The starting design is a 63-residue minibinder of three helices, which rests mainly its first two against a protein-serine/threonine phosphatase from Meloidogyne.

Target: MPDLNDLRRVRKNLKRTKITVKKEDGGIHQEQLNENGEFEIIFEDDGSDKKEYIPLNKNKKEQHWYGMVIDFKPDLQIACVSENVYLSSQAVAQDLELLLTNKITHIINVATGVQCLFPENIIYLALTALDVPTENLKRHFDKAVKFIYNAVENGGKVLIHCNAGVSRSTTIVIAYLMNYKHLTVNKALEHVRSQRPIARPNDGFMCQLKEYEGELGLNSVDNQ

Starting design: MIEELKEEVRRLARIAPYKAKDLEAFEKSKNDFLYEYWKAKPEEKEEVLREGIAIFKELLGEQ

Structure prediction before any mutation:
């Protein structure tokens, strides 16, 4: 069991989470849990052509947390994001028949609390990470991208997943595309989203990818 | 009835980052719940939802 000091540290790092909601009309708003335990709107972009800054709270310190999303219908998309490299939700990773039919040989499991279910059939790399902006996912980038490269070079097919296949696993895929395909963060994200439109690393992971981009010497001004 | 239970699950997941004493334990419980829910026969899904809600409320210290 975690001790009391560890729990207090975790709770301090889990300050109020802003939740981004995309409406059907293309509008976007953010919600935050208030002191009464109810969500309230703290920012709204109405999607109009007129782009005016609307300050919500000029004294408020930014908290970049996202609430957990529940998906009651399993997402069975297996998105091919590079040759022999695939991105999915946990639902695909938990379906042995689907894994074998698609000839998946390796899995990177980025989720916390999801078991690596099929060790007799699949070679796993488990990376324990929460989907919160303060999580240091970058510490795993070099190990993860090497795992993918080696598997593909040896004729394998690699599935990278987290819970929803949106943030953590996408971040790992982007790190791979940056390192071994020499894409900038923006080009890699654009490519991944063309195959899986809901892919979106959280803001902290995006910052970590930008740091990695600099470490790799990639030039983000190649958009000519 | 089942849609009301789904909404309660969604509510509990949204507040978990603010209220969970052990967020890793909550996320593990959420993942186990989803796996059981997806596997469950249609007639079993309501009971899976009720069991999940009870566990989530306990982990969040909610009645």

All structures and binding effects here are computed predictions, and none is measured in a laboratory. Helices 1 and 2 cover the target loop carrying Met68, Ile70 and Phe72, and helix 2 also reaches target Gln90 and Thr112. Each mutant is made from, and compared with, the best design so far, called the template. Residues belong to the binder unless assigned to the target.

What do Pro17→Trp and Lys28→Ser do?

Prediction: Binding is expected to stay about the same, so the template stands. Trp17 in helix 1 settles against target Tyr66, Gly67 and Met68, while Ser28 in helix 2 scarcely reaches target Gly113. The binder shifts and loses contacts through Arg14 and Tyr18, which may cancel the gain.

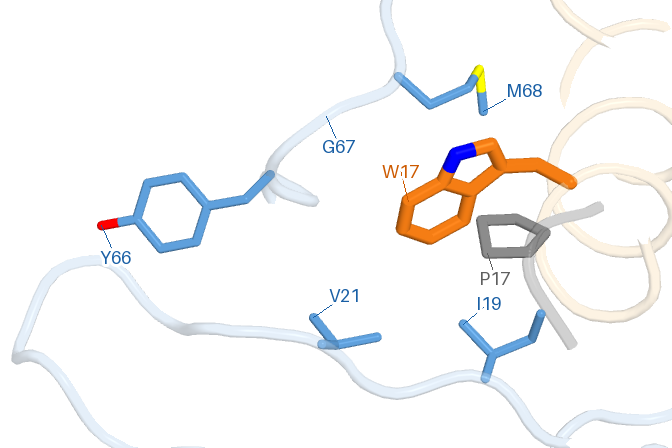
Pro17→Trp near target Tyr66, Gly67 and Met68, with the old side chain gray, the new one orange and target residues blue. Here and below, any dashes link polar atoms that lie close in one sampled model; the text counts only contacts that most of the models share.

What about Glu27→Arg and Phe33→Leu in helix 2?

Prediction: They are predicted to diminish binding sharply, leaving no reliable pose. In the template, Glu27 forms a salt bridge with target Arg168 and Phe33 lies against target Phe72. Arginine probably turns that attraction into repulsion, and leucine removes an aromatic contact.

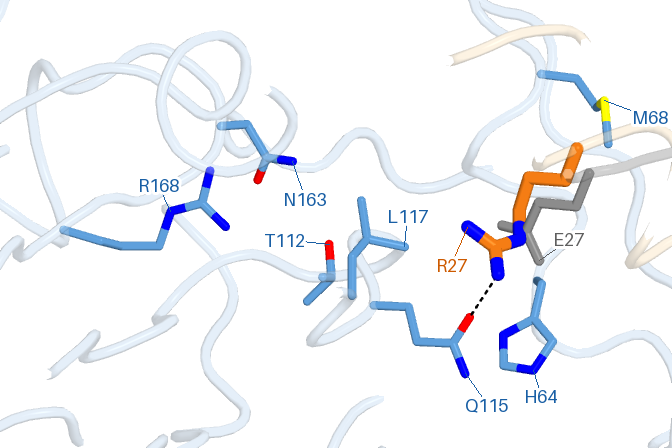
Glu27→Arg near target Met68, Thr112 and Arg168.

How does Tyr18→Glu with Trp38→Phe fare?

Prediction: This is a far poorer predicted binder, and its placement is uncertain. Trp38 in helix 2 hydrogen-bonds to the backbone of target Asp71 and Phe72, and phenylalanine lacks its ring NH. Glutamate may also forfeit the packing of Tyr18 against target Arg16, Thr17 and Leu33.

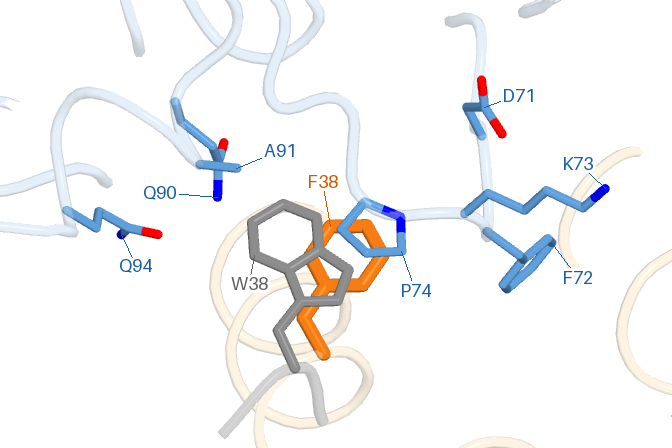
Trp38→Phe near target Asp71, Phe72 and Pro74.

What follows from Lys6→Gln, Asp22→Asn, Glu24→Val and Leu34→Ile?

Prediction: The mutant outperforms in silico and becomes the template. In a shifted pose, Ile34 in helix 2 presses against target Ile70 and Phe72, where leucine only grazes the loop. That hydrophobic fit is a plausible cause, though it is not isolated. Gln6 stays on target Phe72, Asn22 has no lasting contact, and Val24 touches less than glutamate does.

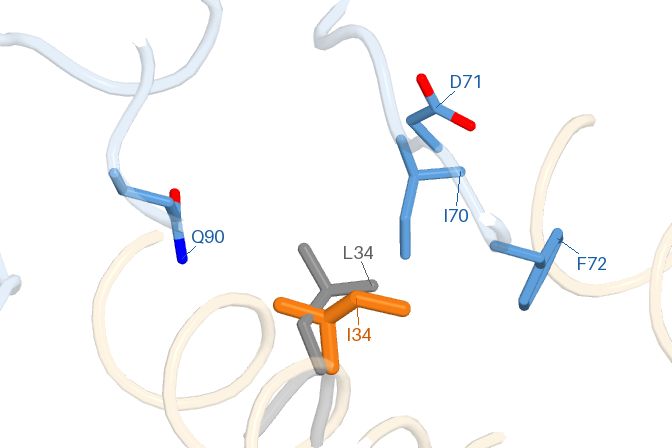
Leu34→Ile near target Ile70, Asp71 and Phe72.

What if helix 2 takes Ser29→Val, Phe33→Leu, Ile34→Val and Tyr35→Val?

Prediction: These changes are predicted to destabilize the complex. Positions 33 and 34 withdraw from target Phe72, and position 35 gives up its packing against target Gln94 and Leu117. The smaller side chains seem too short to fill the interface.

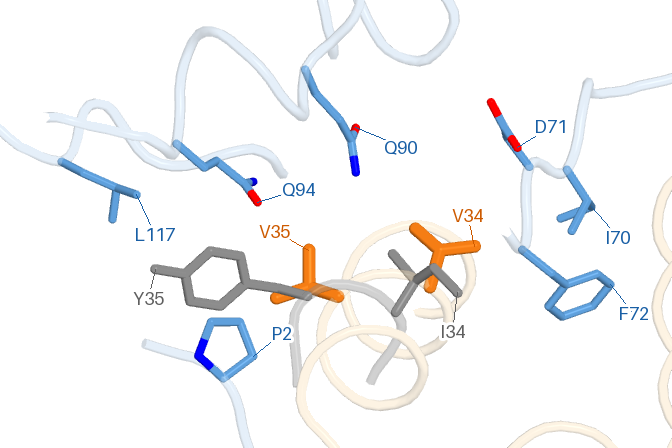
Ile34→Val and Tyr35→Val near target Ile70, Phe72, Gln94 and Leu117.

How do Arg10→Gln, Arg14→Lys, Ser29→Gly and Leu49→Lys affect binding?

Prediction: The mutant underperforms badly in silico and finds no convincing pose. In the template, Arg10 in helix 1 and Leu49 in helix 3 both touch target Phe72. Lys49 would bring a charge beside that ring, and glycine may loosen helix 2.

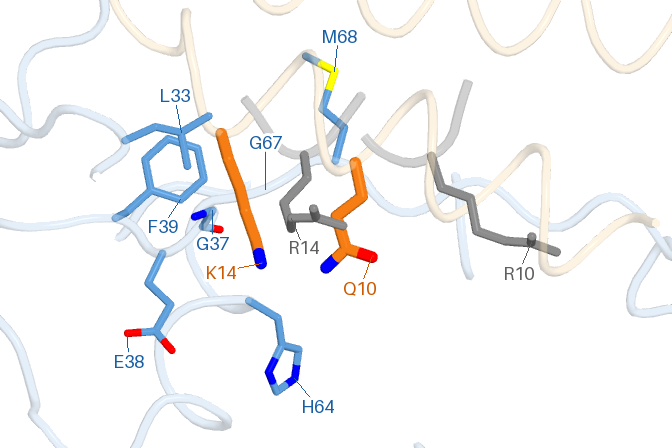
Arg14→Lys and Arg10→Gln, shown with target Phe39, Gly67 and Met68.

What comes of Ala13→Gly, Lys30→Arg, Glu44→His and Glu58→Val?

Prediction: The result is a poorer predicted binder. Gly13 in helix 1 loses alanine's backbone hydrogen bond to target Met68 and its packing against target Met68 and Ile70. Arg30 gains a hydrogen bond to the backbone of target Val69, but may be repelled by nearby target Arg168. Neither helix 3 change makes a stable contact.

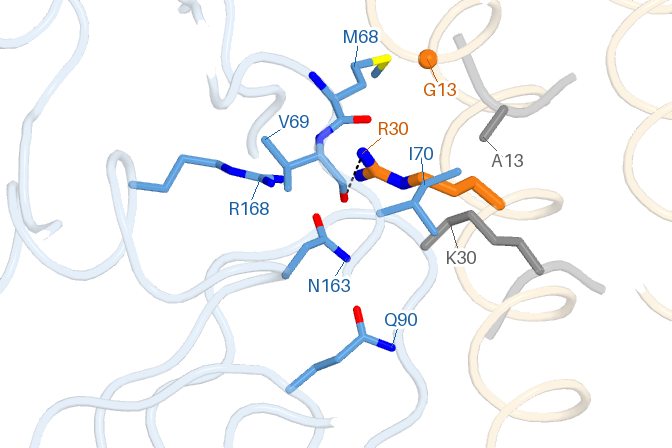
Lys30→Arg and Ala13→Gly near target Met68, Val69, Ile70 and Arg168.

What about Arg10→Leu, Ala16→Asn, Asn31→Tyr and Leu49→Ser?

Prediction: Together they are predicted to destabilize the complex severely, and no dependable pose emerges. Asn31 in helix 2 hydrogen-bonds to target Asn163 and the backbone of target Thr112, an arrangement that bulky tyrosine is unlikely to keep. Ser49 would also take hydrophobic cover from target Phe72.

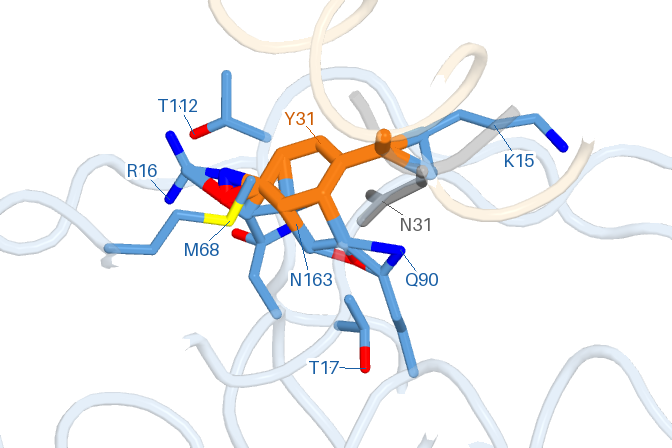
Asn31→Tyr, shown with target Gln90, Thr112 and Asn163.

How does Ala13→Phe with Glu58→Tyr fare?

Prediction: This is a much poorer predicted binder, with no trustworthy placement. Ala13 sits close against target Met68 and Ile70, probably leaving no room for a ring. Glu58 only brushes target Arg16, so its replacement seems the less likely cause.

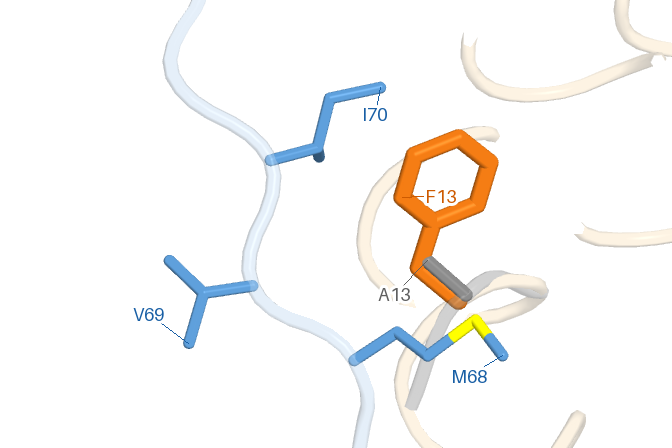
Ala13→Phe near target Met68, Val69 and Ile70.

What do Phe26→Ser, Phe33→Lys, Tyr35→Ala and Val48→Arg do?

Prediction: They are predicted to diminish binding greatly, and the pose is unresolved. In the template, Phe26 meets target Met68, Phe33 meets target Phe72, and Tyr35 meets target Gln94 and Leu117. Removing these rings likely strips helix 2 of much of its nonpolar binding surface.

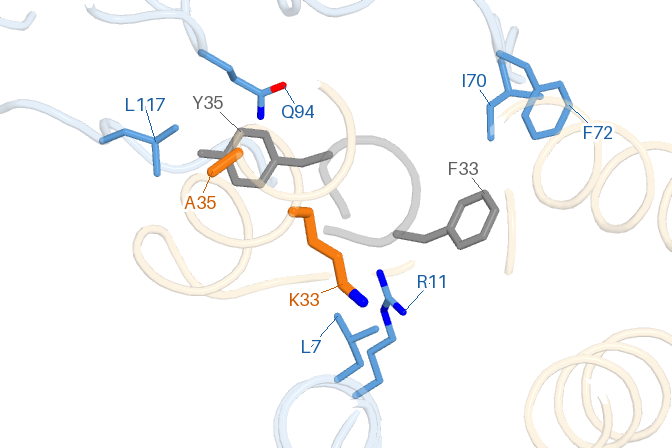
Tyr35→Ala and Phe33→Lys near target Phe72, Gln94 and Leu117.

What if helix 3 takes Leu49→Lys and Glu51→Asp?

Prediction: The mutant underperforms by a wide margin in silico and cannot be placed reliably. Lysine again puts a charge where leucine touches target Phe72, while the shorter aspartate may miss the salt bridge that Glu51 makes with target Arg8. Either could be responsible.

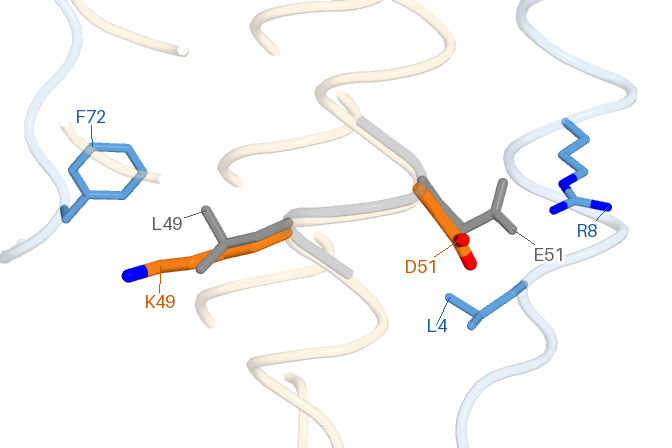
Leu49→Lys and Glu51→Asp near target Leu4, Arg8 and Phe72.

What follows from Ala13→Val and Ser29→Ala?

Prediction: The pair is predicted to boost binding and is carried into the template. As the pose shifts, Val13 gives up the backbone hydrogen bond but nestles against target Met68, Val69 and Ile70. Valine may fill a space that glycine leaves empty and phenylalanine overfills. Ala29 has no persistent contact, though it may help by favoring the helix.

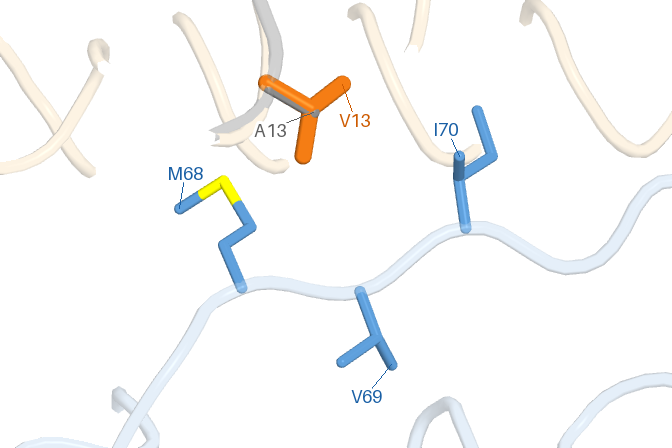
Ala13→Val near target Met68, Val69 and Ile70.

How do Lys19→Tyr and Ile34→Leu affect the complex?

Prediction: They are predicted to destabilize it. The binder moves, and Tyr19 in helix 1 finds new packing against target Thr17 and Ile19. Leu34, however, keeps target Ile70 while losing target Asp71 and Phe72, again suggesting that isoleucine's branching suits this loop better.

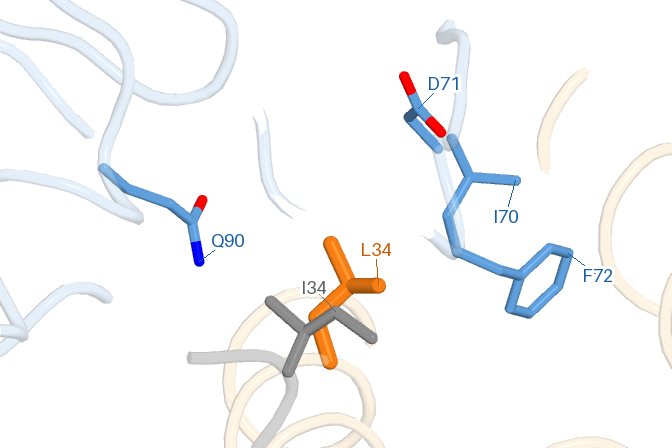
Ile34→Leu near target Ile70, Asp71 and Phe72.

What comes of Tyr18→Trp and Phe26→His?

Prediction: This mutant underperforms in silico. Position 18 trades target Phe39 for target Trp65, and the more polar His26 leaves target Met68. In the altered pose, Leu23 and Lys30 lose that methionine too, so uncovering it is a likely cost.

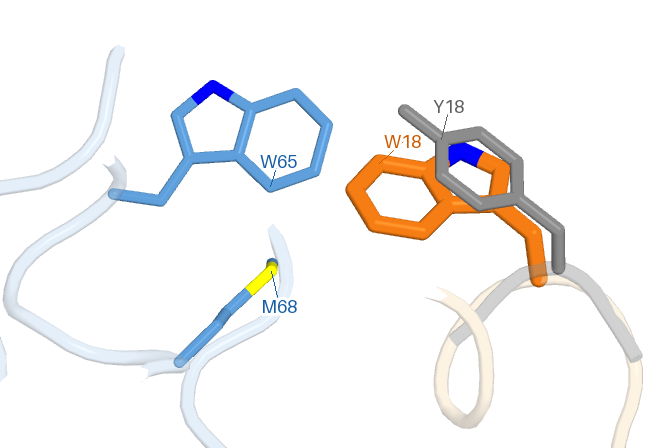
Tyr18→Trp near target Trp65 and Met68.

What about Leu23→Ile and Asp32→Gln in helix 2?

Prediction: This is a better predicted binder, and it becomes the template. Ile23 keeps target Met68 and exchanges target Leu130 for target Trp65, while Gln32 only skims the surface. With the binder repositioned, Val24 leaves target Thr112, Glu27 hydrogen-bonds to that threonine, and Glu58 gains a salt bridge with target Arg11. The benefit may therefore be partly indirect.

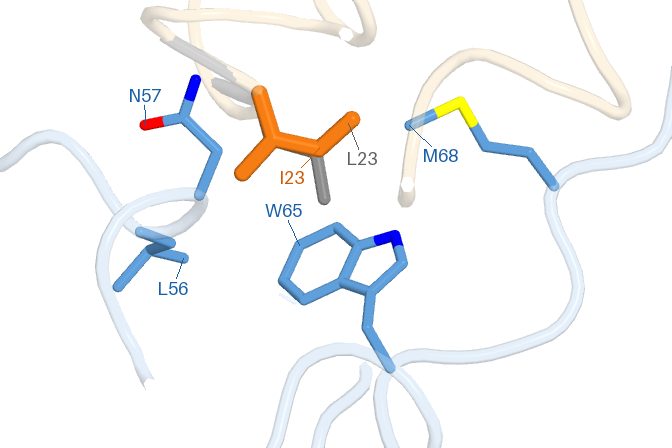
Leu23→Ile near target Trp65 and Met68.

How does Phe33→Leu with Ile34→Asn fare?

Prediction: The pair is predicted to diminish binding steeply. Both original side chains lie against target Ile70 and Phe72. Leu33 turns to target Leu7, and polar Asn34 retains only target Ile70. The pose shifts, and Trp38 loses its hydrogen bond to the backbone of target Phe72. A salt bridge gained between Glu27 and target Arg168 apparently cannot compensate.

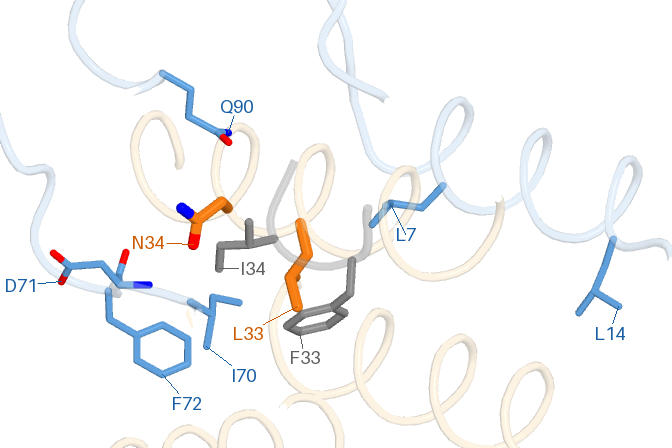
Ile34→Asn and Phe33→Leu near target Leu7, Ile70 and Phe72.

The best design overall carries Lys6→Gln, Ala13→Val, Asp22→Asn, Leu23→Ile, Glu24→Val, Ser29→Ala, Asp32→Gln and Leu34→Ile. It is a far better predicted binder than the start, with a confidently modelled interface.

Final design: MIEELQEEVRRLVRIAPYKAKNIVAFEKAKNQFIYEYWKAKPEEKEEVLREGIAIFKELLGEQ

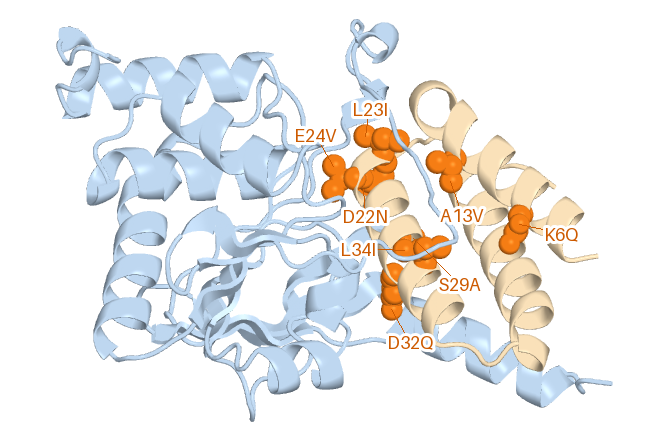
The final complex, with the target pale blue, the binder pale orange and side chains that differ from the start as orange spheres.

What does this target want from a binder?

The predictions favor close hydrophobic cover of the target loop from Met68 to Phe72. That means a compact branched residue at 13, isoleucine at 23 and 34, phenylalanine at 26 and 33, and leucine at 49. Around this core, they favor keeping Tyr35 for packing, Glu27, Asn31 and Trp38 for hydrogen bonds, and glutamates at 51 and 58 facing the positive patch of target Arg11 and Lys15.

They disfavor glycine or a large ring at 13, smaller or polar replacements around target Met68 and Phe72, and added positive charge near target Arg168. Because every mutant combines changes, these preferences at single positions remain inferences.